# Substitutions in a nanobody against a DUF4177 domain-containing protein

The target was a DUF4177 domain-containing protein from Chloroflexota.

Target sequence: MSDQTKWEYRVRTIGRFWGTGDEQIEATLNEWGEEGWEAINVYTPEGSGMVTIVAKRVLTSAVRRQRSMPGRE

Starting nanobody, numbered sequentially along the chain: QVQLQESGGGLVQAGGSLRLSCAASGRTDSIYLMGWFRQAPGTEREFVAAIFWSGGSTYYADSVKGRFTISIDKAKNTVYLQMNSLKPEDTAVYYCAAEASSNKGGGPDYWGQGTQVTVSS

Folding the sequences together gives this model.
Amino acid sequence: MSDQTKWEYRVRTIGRFWGTGDEQIEATLNEWGEEGWEAINVYTPEGSGMVTIVAKRVLTSAVRRQRSMPGRE
Amino acid sequence: QVQLQESGGGLVQAGGSLRLSCAASGRTDSIYLMGWFRQAPGTEREFVAAIFWSGGSTYYADSVKGRFTISIDKAKNTVYLQMNSLKPEDTAVYYCAAEASSNKGGGPDYWGQGTQVTVSS
């Protein structure tokens, strides 16, 4: 395990305000994927008709510098 | 504060096409999601289409899928709704809406004033 890998997280709840169903979830995941987010959990609090998505991505600057060789500019 | 102004509505024959525009002004850098809703007399406002501001991902209500296309021109801060194969059931006031990044899923923060679309049979 890399002790220098850092993660940032995003949590967002999708309600029925902007539509409902699988296409809204899919479009959200695809949009976030373009920004480098990986979904790690999707859940519906107590059958509310709302969906909460938890995503993470690597803190690219820190990880890239670490993987690119310490001491290089 | 974001201000939204719709245009492009009008009267059109069934089977015809219209393109709606929604120009955003003000703090447009705060926009996460934009889209369209519509409301016919005696009904509740219903979702039509949405587009993510940053990456441009889209999704649609089932009733318009395959006929309507939402798109964005970020240089002009404008979202479009191309409406093809129009039906009398599409007759409504169409509203542009936007959700700010800070909202975290609470629904649209900003609304336009609406533009009338009338589809005659």
């Amino acid at each position: 395990m890399s002790d220098q890998t850092k993660w940032e997280y995003r949590v967002r709840t999708i309600g029925r305000f902007w539509g409902t169903g699988d296409e809204q979830i899919e479009a959200t995941l695809n949009e976030w994927g373009e920004e480098g987010w990986e979904a790690i959990n999707v859940y519906t609090p107590e059958g509310s008709g709302m969906v909460t998505i938890v995503a993470k991505r690597v803190l690219t600057s820190a990880v890239r510098r670490q993987r690119s060789m310490p001491g290089r500019e | 504060q974001v201000q939204l102004q719709e245009s492009g509505g009008g009267l059109v024959q069934a089977g015809g096409s219209l393109r709606l525009s929604c120009a955003a002004s003000g703090r447009t850098d705060s926009i996460y999601l934009m889209g369209w809703f519509r409301q016919a007399p005696g009904t509740e406002r219903e979702f039509v289409a949405a587009i993510f501001w940053s990456g441009g991902s889209t999704y649609y209500a089932d009733s318009v899928k395959g006929r309507f296309t939402i798109s964005i021109d970020k240089a002009k801060n404008t979202v479009y709704l191309q409406m093809n194969s129009l039906k009398p059931e599409d007759t409504a006031v169409y509203y542009c809406a936007a959700e700010a990044s800070s909202n975290k899923g609470g629904g649209p923060d900003y609304w336009g004033q609406g533009t009338q679309v009338t589809v005659s049979s």

All structures and binding effects described here were predicted by computation, and none was measured in a laboratory.

## S54F and Y59F

In the nanobody's CDR2, S54 grazed target E31 and E35, while Y59 packed against target W18, E23, Q24 and A27 and hydrogen-bonded to the W18 backbone. Replacing both with phenylalanine was predicted to be neutral, so the starting design remained the parent.

F54 rested on target E35, and F59 kept the packing without the hydrogen bond. The ring at 59 may matter more than its hydroxyl, although a gain at 54 could have masked a loss.

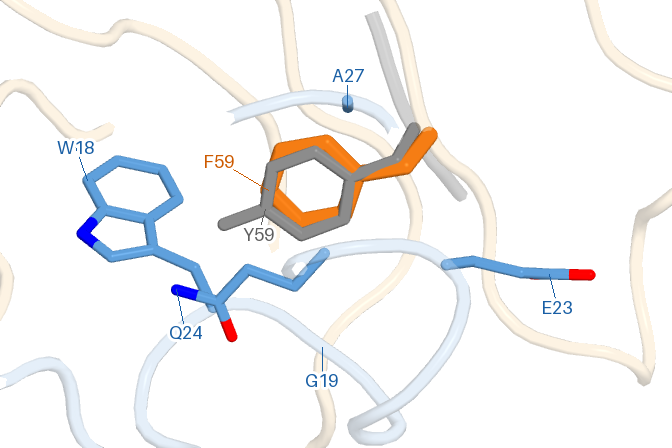
Y59F with target W18, G19, E23, Q24 and A27, showing the old side chain in gray, the new one in orange and target residues in blue. Each close-up shows one of several predicted models, with close polar atoms joined by dashes; the text follows the consensus of the predictions, so the two can differ.

## L33I, S54P and Y59R

This variant changed CDR1 residue L33, which packed on target W18, along with the peripheral S54 and the well-packed Y59. It scored far below the parent.

No reliable pose emerged. Losing the ring at 59 was one plausible cause, but branching at 33 or a proline constraining CDR2 could also have contributed.

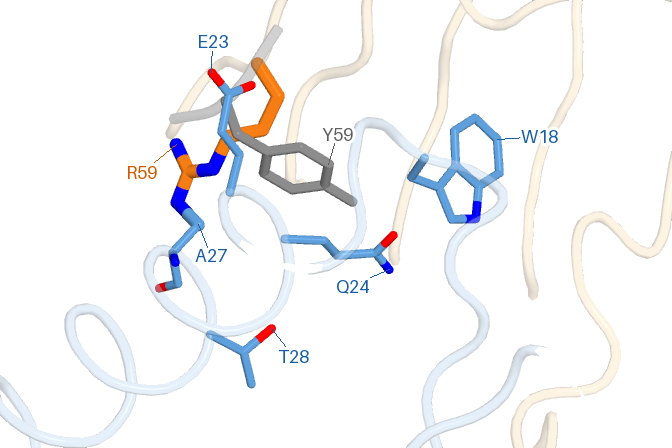
Y59R with target W18, E23, Q24, A27 and T28.

## L33T, S57T and P108D

Binder L33 and CDR3 residue P108 both lay against target W18, and S57 in CDR2 hydrogen-bonded to the side chain and backbone of target E31. The three substitutions together were predicted to be deleterious.

The complex could not be modelled with confidence. Two nonpolar neighbors of the target tryptophan had become polar, which may have made its burial less favorable.

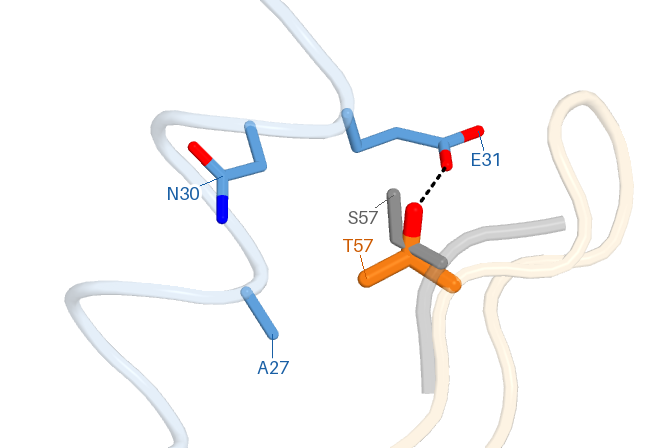
S57T with target A27, N30 and E31.

## Y32H and P108E

In CDR1, Y32 packed on target R12 and hydrogen-bonded to target W32, while binder P108 helped cover target W18. The variant underperformed the parent in silico.

H32 only brushed R12, and E108 found no stable partner. The pose shifted: binder D109 gained a hydrogen bond to W18, but binder G56 and S57 lost backbone bonds to target E31, and F47 left target G19. Either substitution may have unsettled the fit.

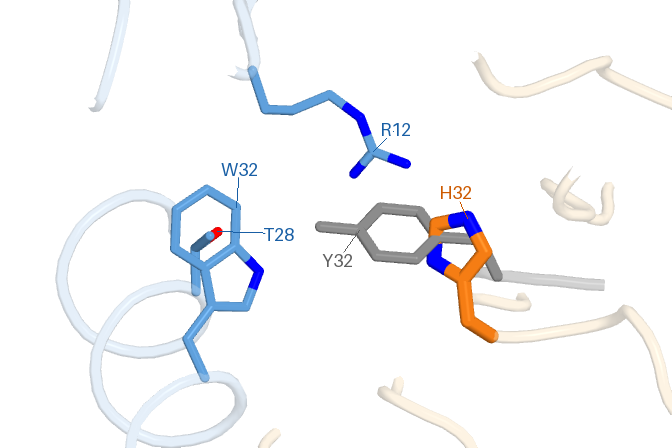
Y32H with target R12, T28 and W32.

## G55F and G107V

Binder G55 in CDR2 made a backbone hydrogen bond to target E31, and G107 in CDR3 scarcely reached target F17 and W18. Adding these side chains was expected to enhance affinity, and the variant became the parent.

F55 kept the bond and lay across the target's helical E31, E34 and E35, while V107 packed on F17. Glutamates have nonpolar stems that a ring can cover. Both substitutions probably added useful packing, though their shares were not separated.

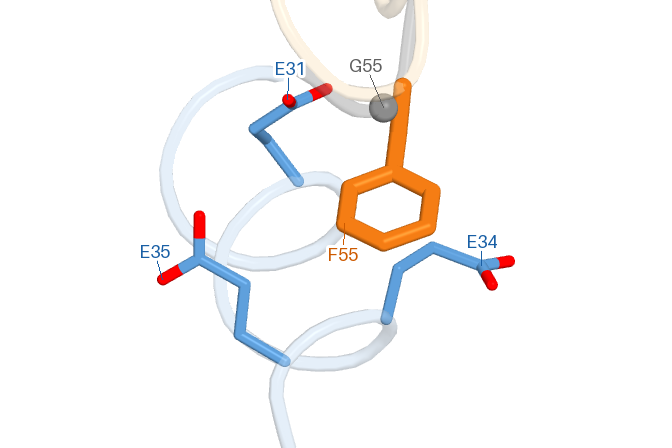
G55F with target E31, E34 and E35.

## S54Y and A100D

Binder S54 sat at the fringe of target E31 and E35, and A100 in CDR3 made a backbone hydrogen bond to target R12. This pair was predicted to be strongly deleterious.

Y54 gained no real packing, and D100 lost steady contact instead of pairing with the arginine. Aspartate may have disturbed CDR3, or tyrosine may have fitted poorly beside F55; the contacts did not settle which.

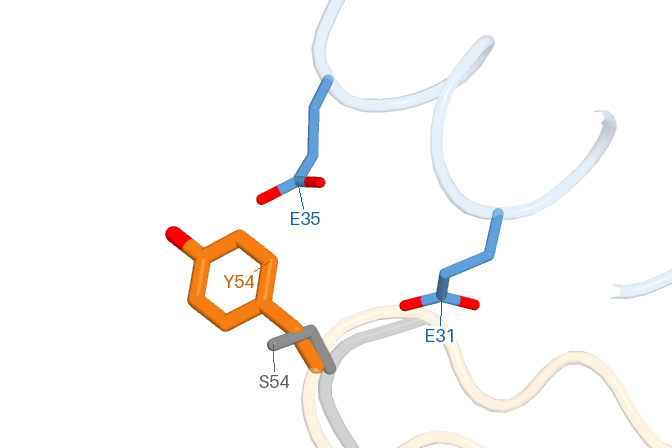
S54Y with target E31 and E35.

## F52L and Y59R

Two CDR2 rings were replaced: F52, which covered target A27, T28 and E31, and Y59, which bridged target W18 and the helix. The variant scored far below the parent.

Its placement on the target was uncertain. Neither leucine nor arginine reproduces a flat aromatic ring, so much of the fit against the helix was probably lost.

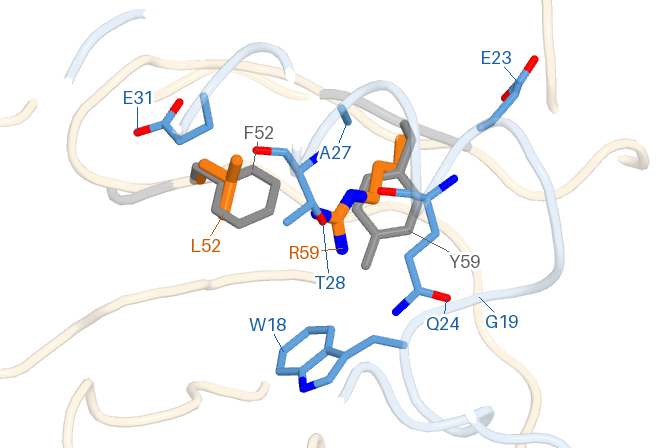
Y59R and F52L, overlaid on the earlier design's pose, with target W18, G19, E23, Q24, A27, T28 and E31.

## S54L and N103Y

Binder S54 had only marginal contact with target E31 and E35, while N103 in CDR3 bonded through its backbone to target R12. A large reduction in affinity was expected for this variant.

There was no dependable pose to explain it. Added bulk may have disturbed either loop, although phenylalanine at 54 had appeared tolerable in the starting design.

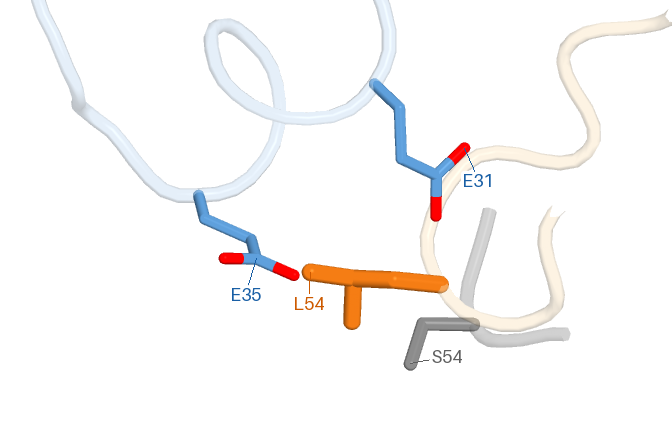
S54L, overlaid on the earlier design's pose, with target E31 and E35.

## Y32Q and Y59N

Binder Y32 engaged target R12 and W32, and Y59 spanned target W18, E23, Q24 and A27. Exchanging both tyrosines for amides gave a variant that underperformed badly in silico.

No convincing complex was obtained. Amides can still hydrogen-bond, so the result suggested that the packing of one or both rings was what mattered.

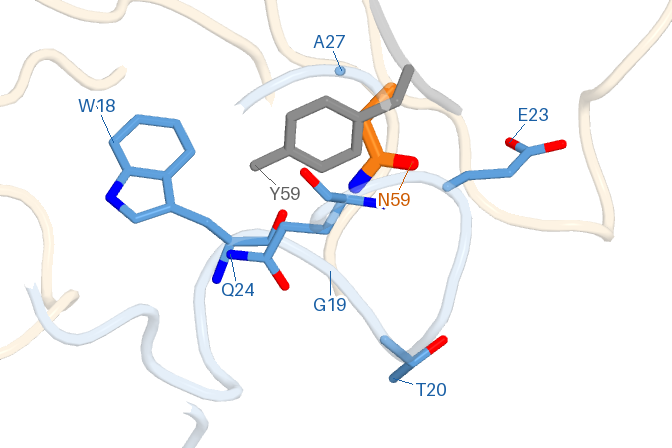
Y59N, overlaid on the earlier design's pose, with target W18, G19, T20, E23, Q24 and A27.

## F55G, S101N and V107T

Binder F55 covered target E31, E34 and E35. In CDR3, S101 made a backbone hydrogen bond to target R12, and V107 packed on target F17. The variant scored below the parent.

G55 retained only its backbone bond. N101 and T107 preserved their predecessors' contacts, and binder K104 gained a backbone bond to target T13. The missing ring was the most visible loss and the likeliest cause, though it was not tested alone.

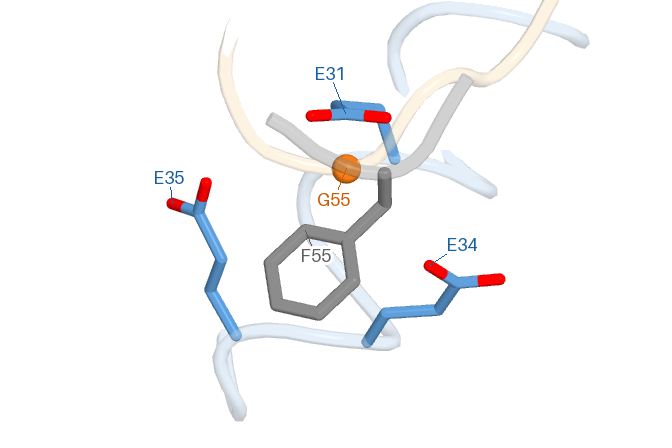
F55G with target E31, E34 and E35.

## S57H, T58L and K104L

Binder S57 packed on target A27 and E31 and hydrogen-bonded to E31. Its neighbor T58 barely reached A27, and K104 in CDR3 skimmed target T13. The combination was predicted to be beneficial and was carried forward as the parent.

H57 packed on target A27, N30 and E31, kept a backbone bond to E31, and hydrogen-bonded to E34 and the N30 backbone. L58 stayed marginal, while L104 packed on target R12. Binder A100, S101 and N103 lost their backbone bonds to R12. Histidine's longer reach and the removal of a positive charge near the arginine may have outweighed those losses.

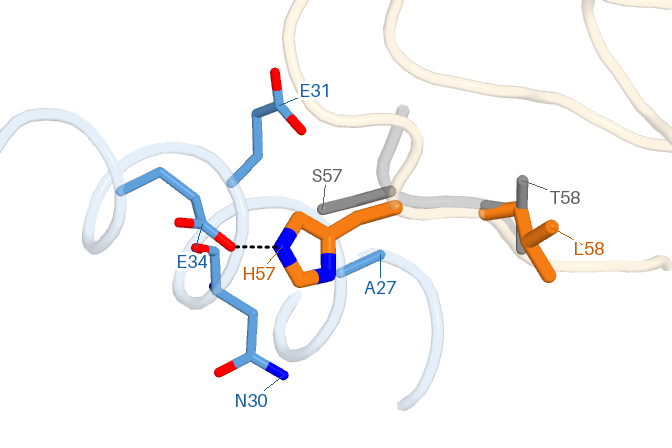
S57H and T58L with target A27, N30, E31 and E34.

## F55Y and A97H

Binder F55 lay over target E31, E34 and E35, and A97, at the base of CDR3, lightly touched target W18. This pair was expected to reduce affinity sharply.

Y55 no longer packed on E35, and H97 merely grazed target F17. Binder H57 and Y59 lost hydrogen bonds to target E31 and W18, respectively, and F47 left target G19. Such scattered losses hinted that histidine crowded the area around W18, although the new hydroxyl could also have contributed.

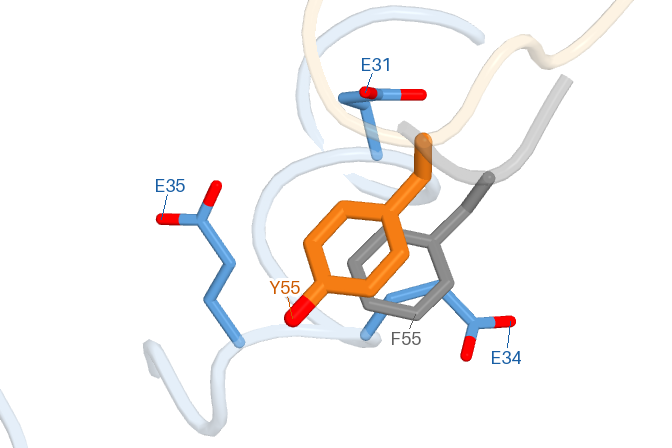
F55Y with target E31, E34 and E35.

## E99D and G105H

Within CDR3, E99 packed on and hydrogen-bonded to target W18, while G105 hardly touched target T13. The variant scored about level with the parent and was not adopted.

The shorter D99 kept both interactions. H105 packed on T13, binder residues 103 to 105 hydrogen-bonded to its backbone, and S102 bonded to target R12. These additions brought no net predicted gain, perhaps because ordering a flexible loop and displacing water carry costs.

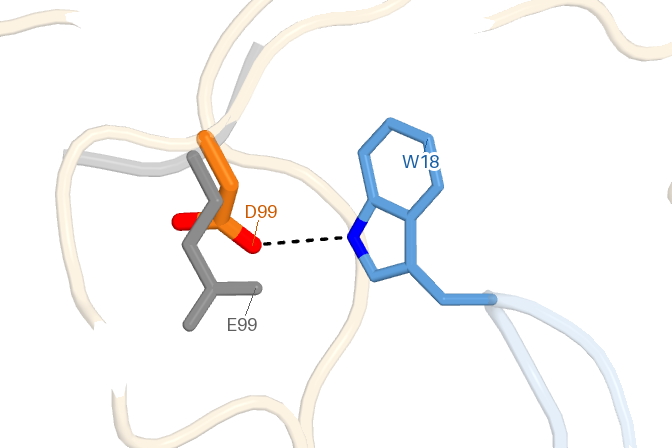
E99D with target W18.

## H57S, E99Q and L104G

Binder H57 engaged target A27, N30, E31 and E34, E99 held target W18, and L104 leaned on target R12. Changing all three was predicted to be highly deleterious.

Q99 maintained the W18 contacts, but S57 and G104 had no steady partners. Losing contact at both positions probably explained the drop. Serine at 57 had bonded to E31 in earlier parents, so its detachment here seemed to depend on the accompanying changes.

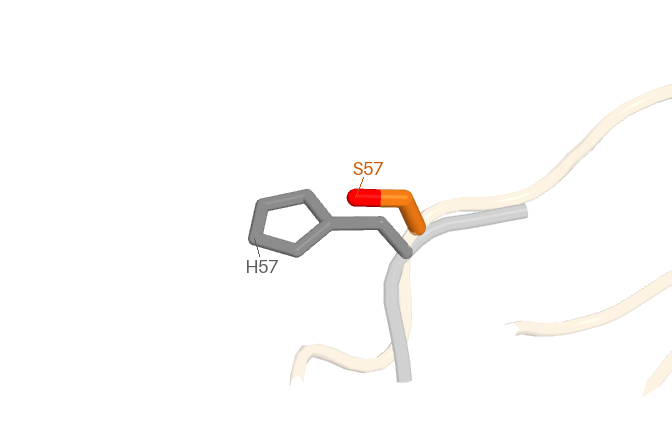
H57S, with the old binder overlaid on the new pose and no target residue near enough to draw.

## F52L and S101G

Binder F52 packed on target A27, T28 and E31, whereas S101 had no stable contact in this parent. The variant fell far short of the parent in silico.

L52 kept A27 and E31 but lost T28. G101 only brushed target R12, and binder S54 gained a backbone bond to E31. Leucine probably covered the helix less well, consistent with the earlier F52L variant, though glycine may also have loosened CDR3.

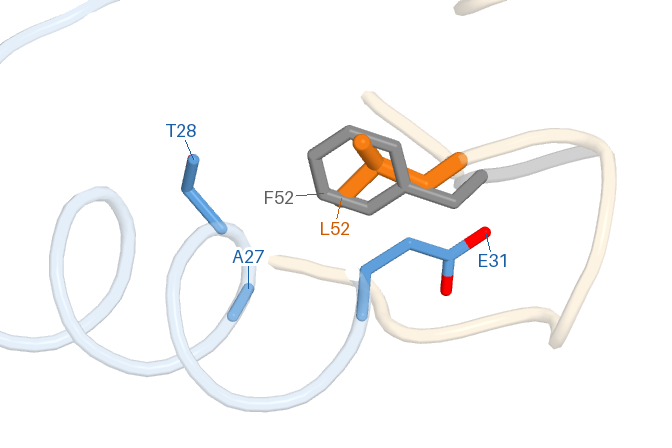
F52L with target A27, T28 and E31.

## A97G and P108L

Binder A97 sat at the edge of target W18, and P108 packed against both F17 and W18 in that target loop. The variant scored well below the parent, by a wide margin.

Its pose could not be established. Both substitutions allowed more backbone freedom in CDR3. Since acidic residues and now leucine at 108 had all appeared in poorer variants, proline's shape may have mattered beyond its hydrophobicity.

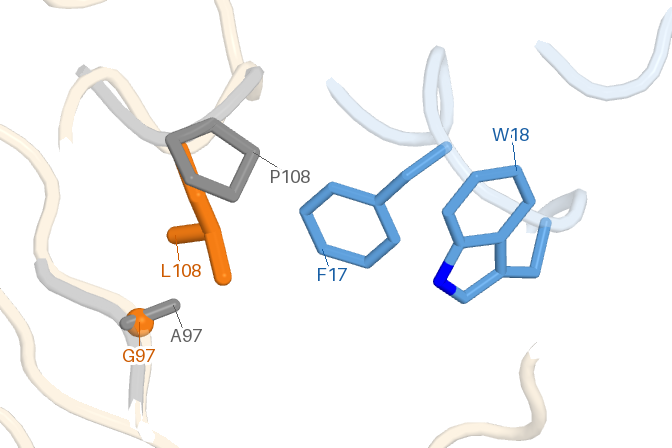
P108L and A97G with target F17 and W18.

## F52K, Y59L and E99M

Binder F52 lay on the target helix, Y59 joined that helix to target W18, and E99 hydrogen-bonded to W18. These substitutions were expected to reduce affinity greatly.

The prediction gave no trustworthy pose. Two rings and a hydrogen-bonding carboxylate had been removed together, so no single cause could be assigned.

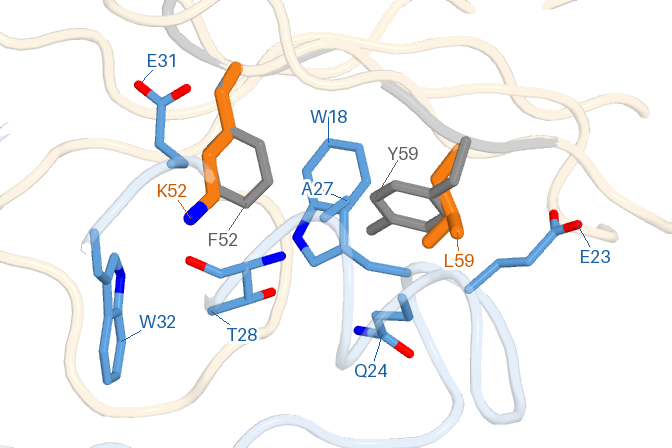
Y59L and F52K, overlaid on the earlier design's pose, with target W18, E23, Q24, A27, T28, E31 and W32.

## F55R and G106S

Binder F55 packed across target E31, E34 and E35, and G106 in CDR3 lay loosely beside target T13, F17 and W18. The variant underperformed in silico, and the parent was retained.

R55 kept the backbone bond and packed on E31 and E34, but lost E35 and showed no salt bridge. S106 bonded to the T13 backbone. As with glycine and tyrosine at 55, the decline coincided with losing E35, suggesting that coverage mattered more here than opposite charge.

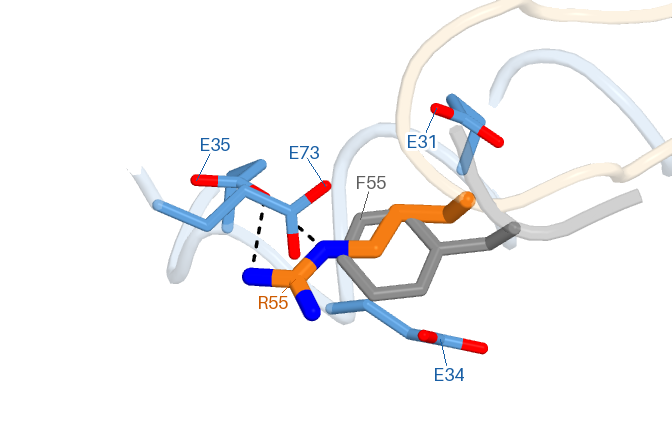
F55R with target E31, E34, E35 and E73.

## The final design and the target's preferences

The best design carried G55F, S57H, T58L, K104L and G107V. It scored far above the starting nanobody, and its interface was predicted with moderate confidence.

Final sequence: QVQLQESGGGLVQAGGSLRLSCAASGRTDSIYLMGWFRQAPGTEREFVAAIFWSFGHLYYADSVKGRFTISIDKAKNTVYLQMNSLKPEDTAVYYCAAEASSNLGGVPDYWGQGTQVTVSS

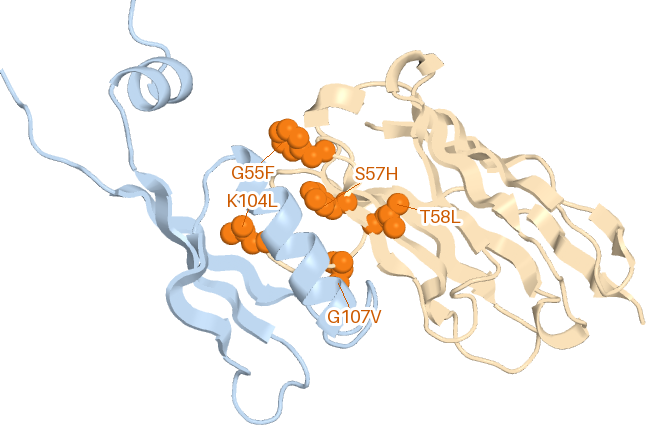
The final complex, with the target in pale blue, the binder in pale orange and side chains that differ from the start as orange spheres.

The predictions favored a largely nonpolar enclosure for target F17 and W18, built from binder L33, F37, F47, A50, V107 and P108. A hydrogen-bond acceptor at 99, either glutamate or aspartate, suited W18.

Along the target helix, they favored rings: phenylalanine at binder 52 and 55, tyrosine or possibly phenylalanine at 59, and histidine at 57 for both packing and hydrogen bonds. Binder K65 supplied a salt bridge to target E23. Nearby, binder Y32 bonded to target W32 and L104 packed on target R12.

Because substitutions always came in groups, the cautions rest on patterns. The predictions argued against nonaromatic residues at 52 and 59, replacing Y32, F55 or P108, changing A97, and placing acids at 108. Neither a positive charge facing the helix's glutamates nor extra CDR3 hydrogen bonds ensured a gain. The favored designs extended their packing while keeping target W18 enclosed.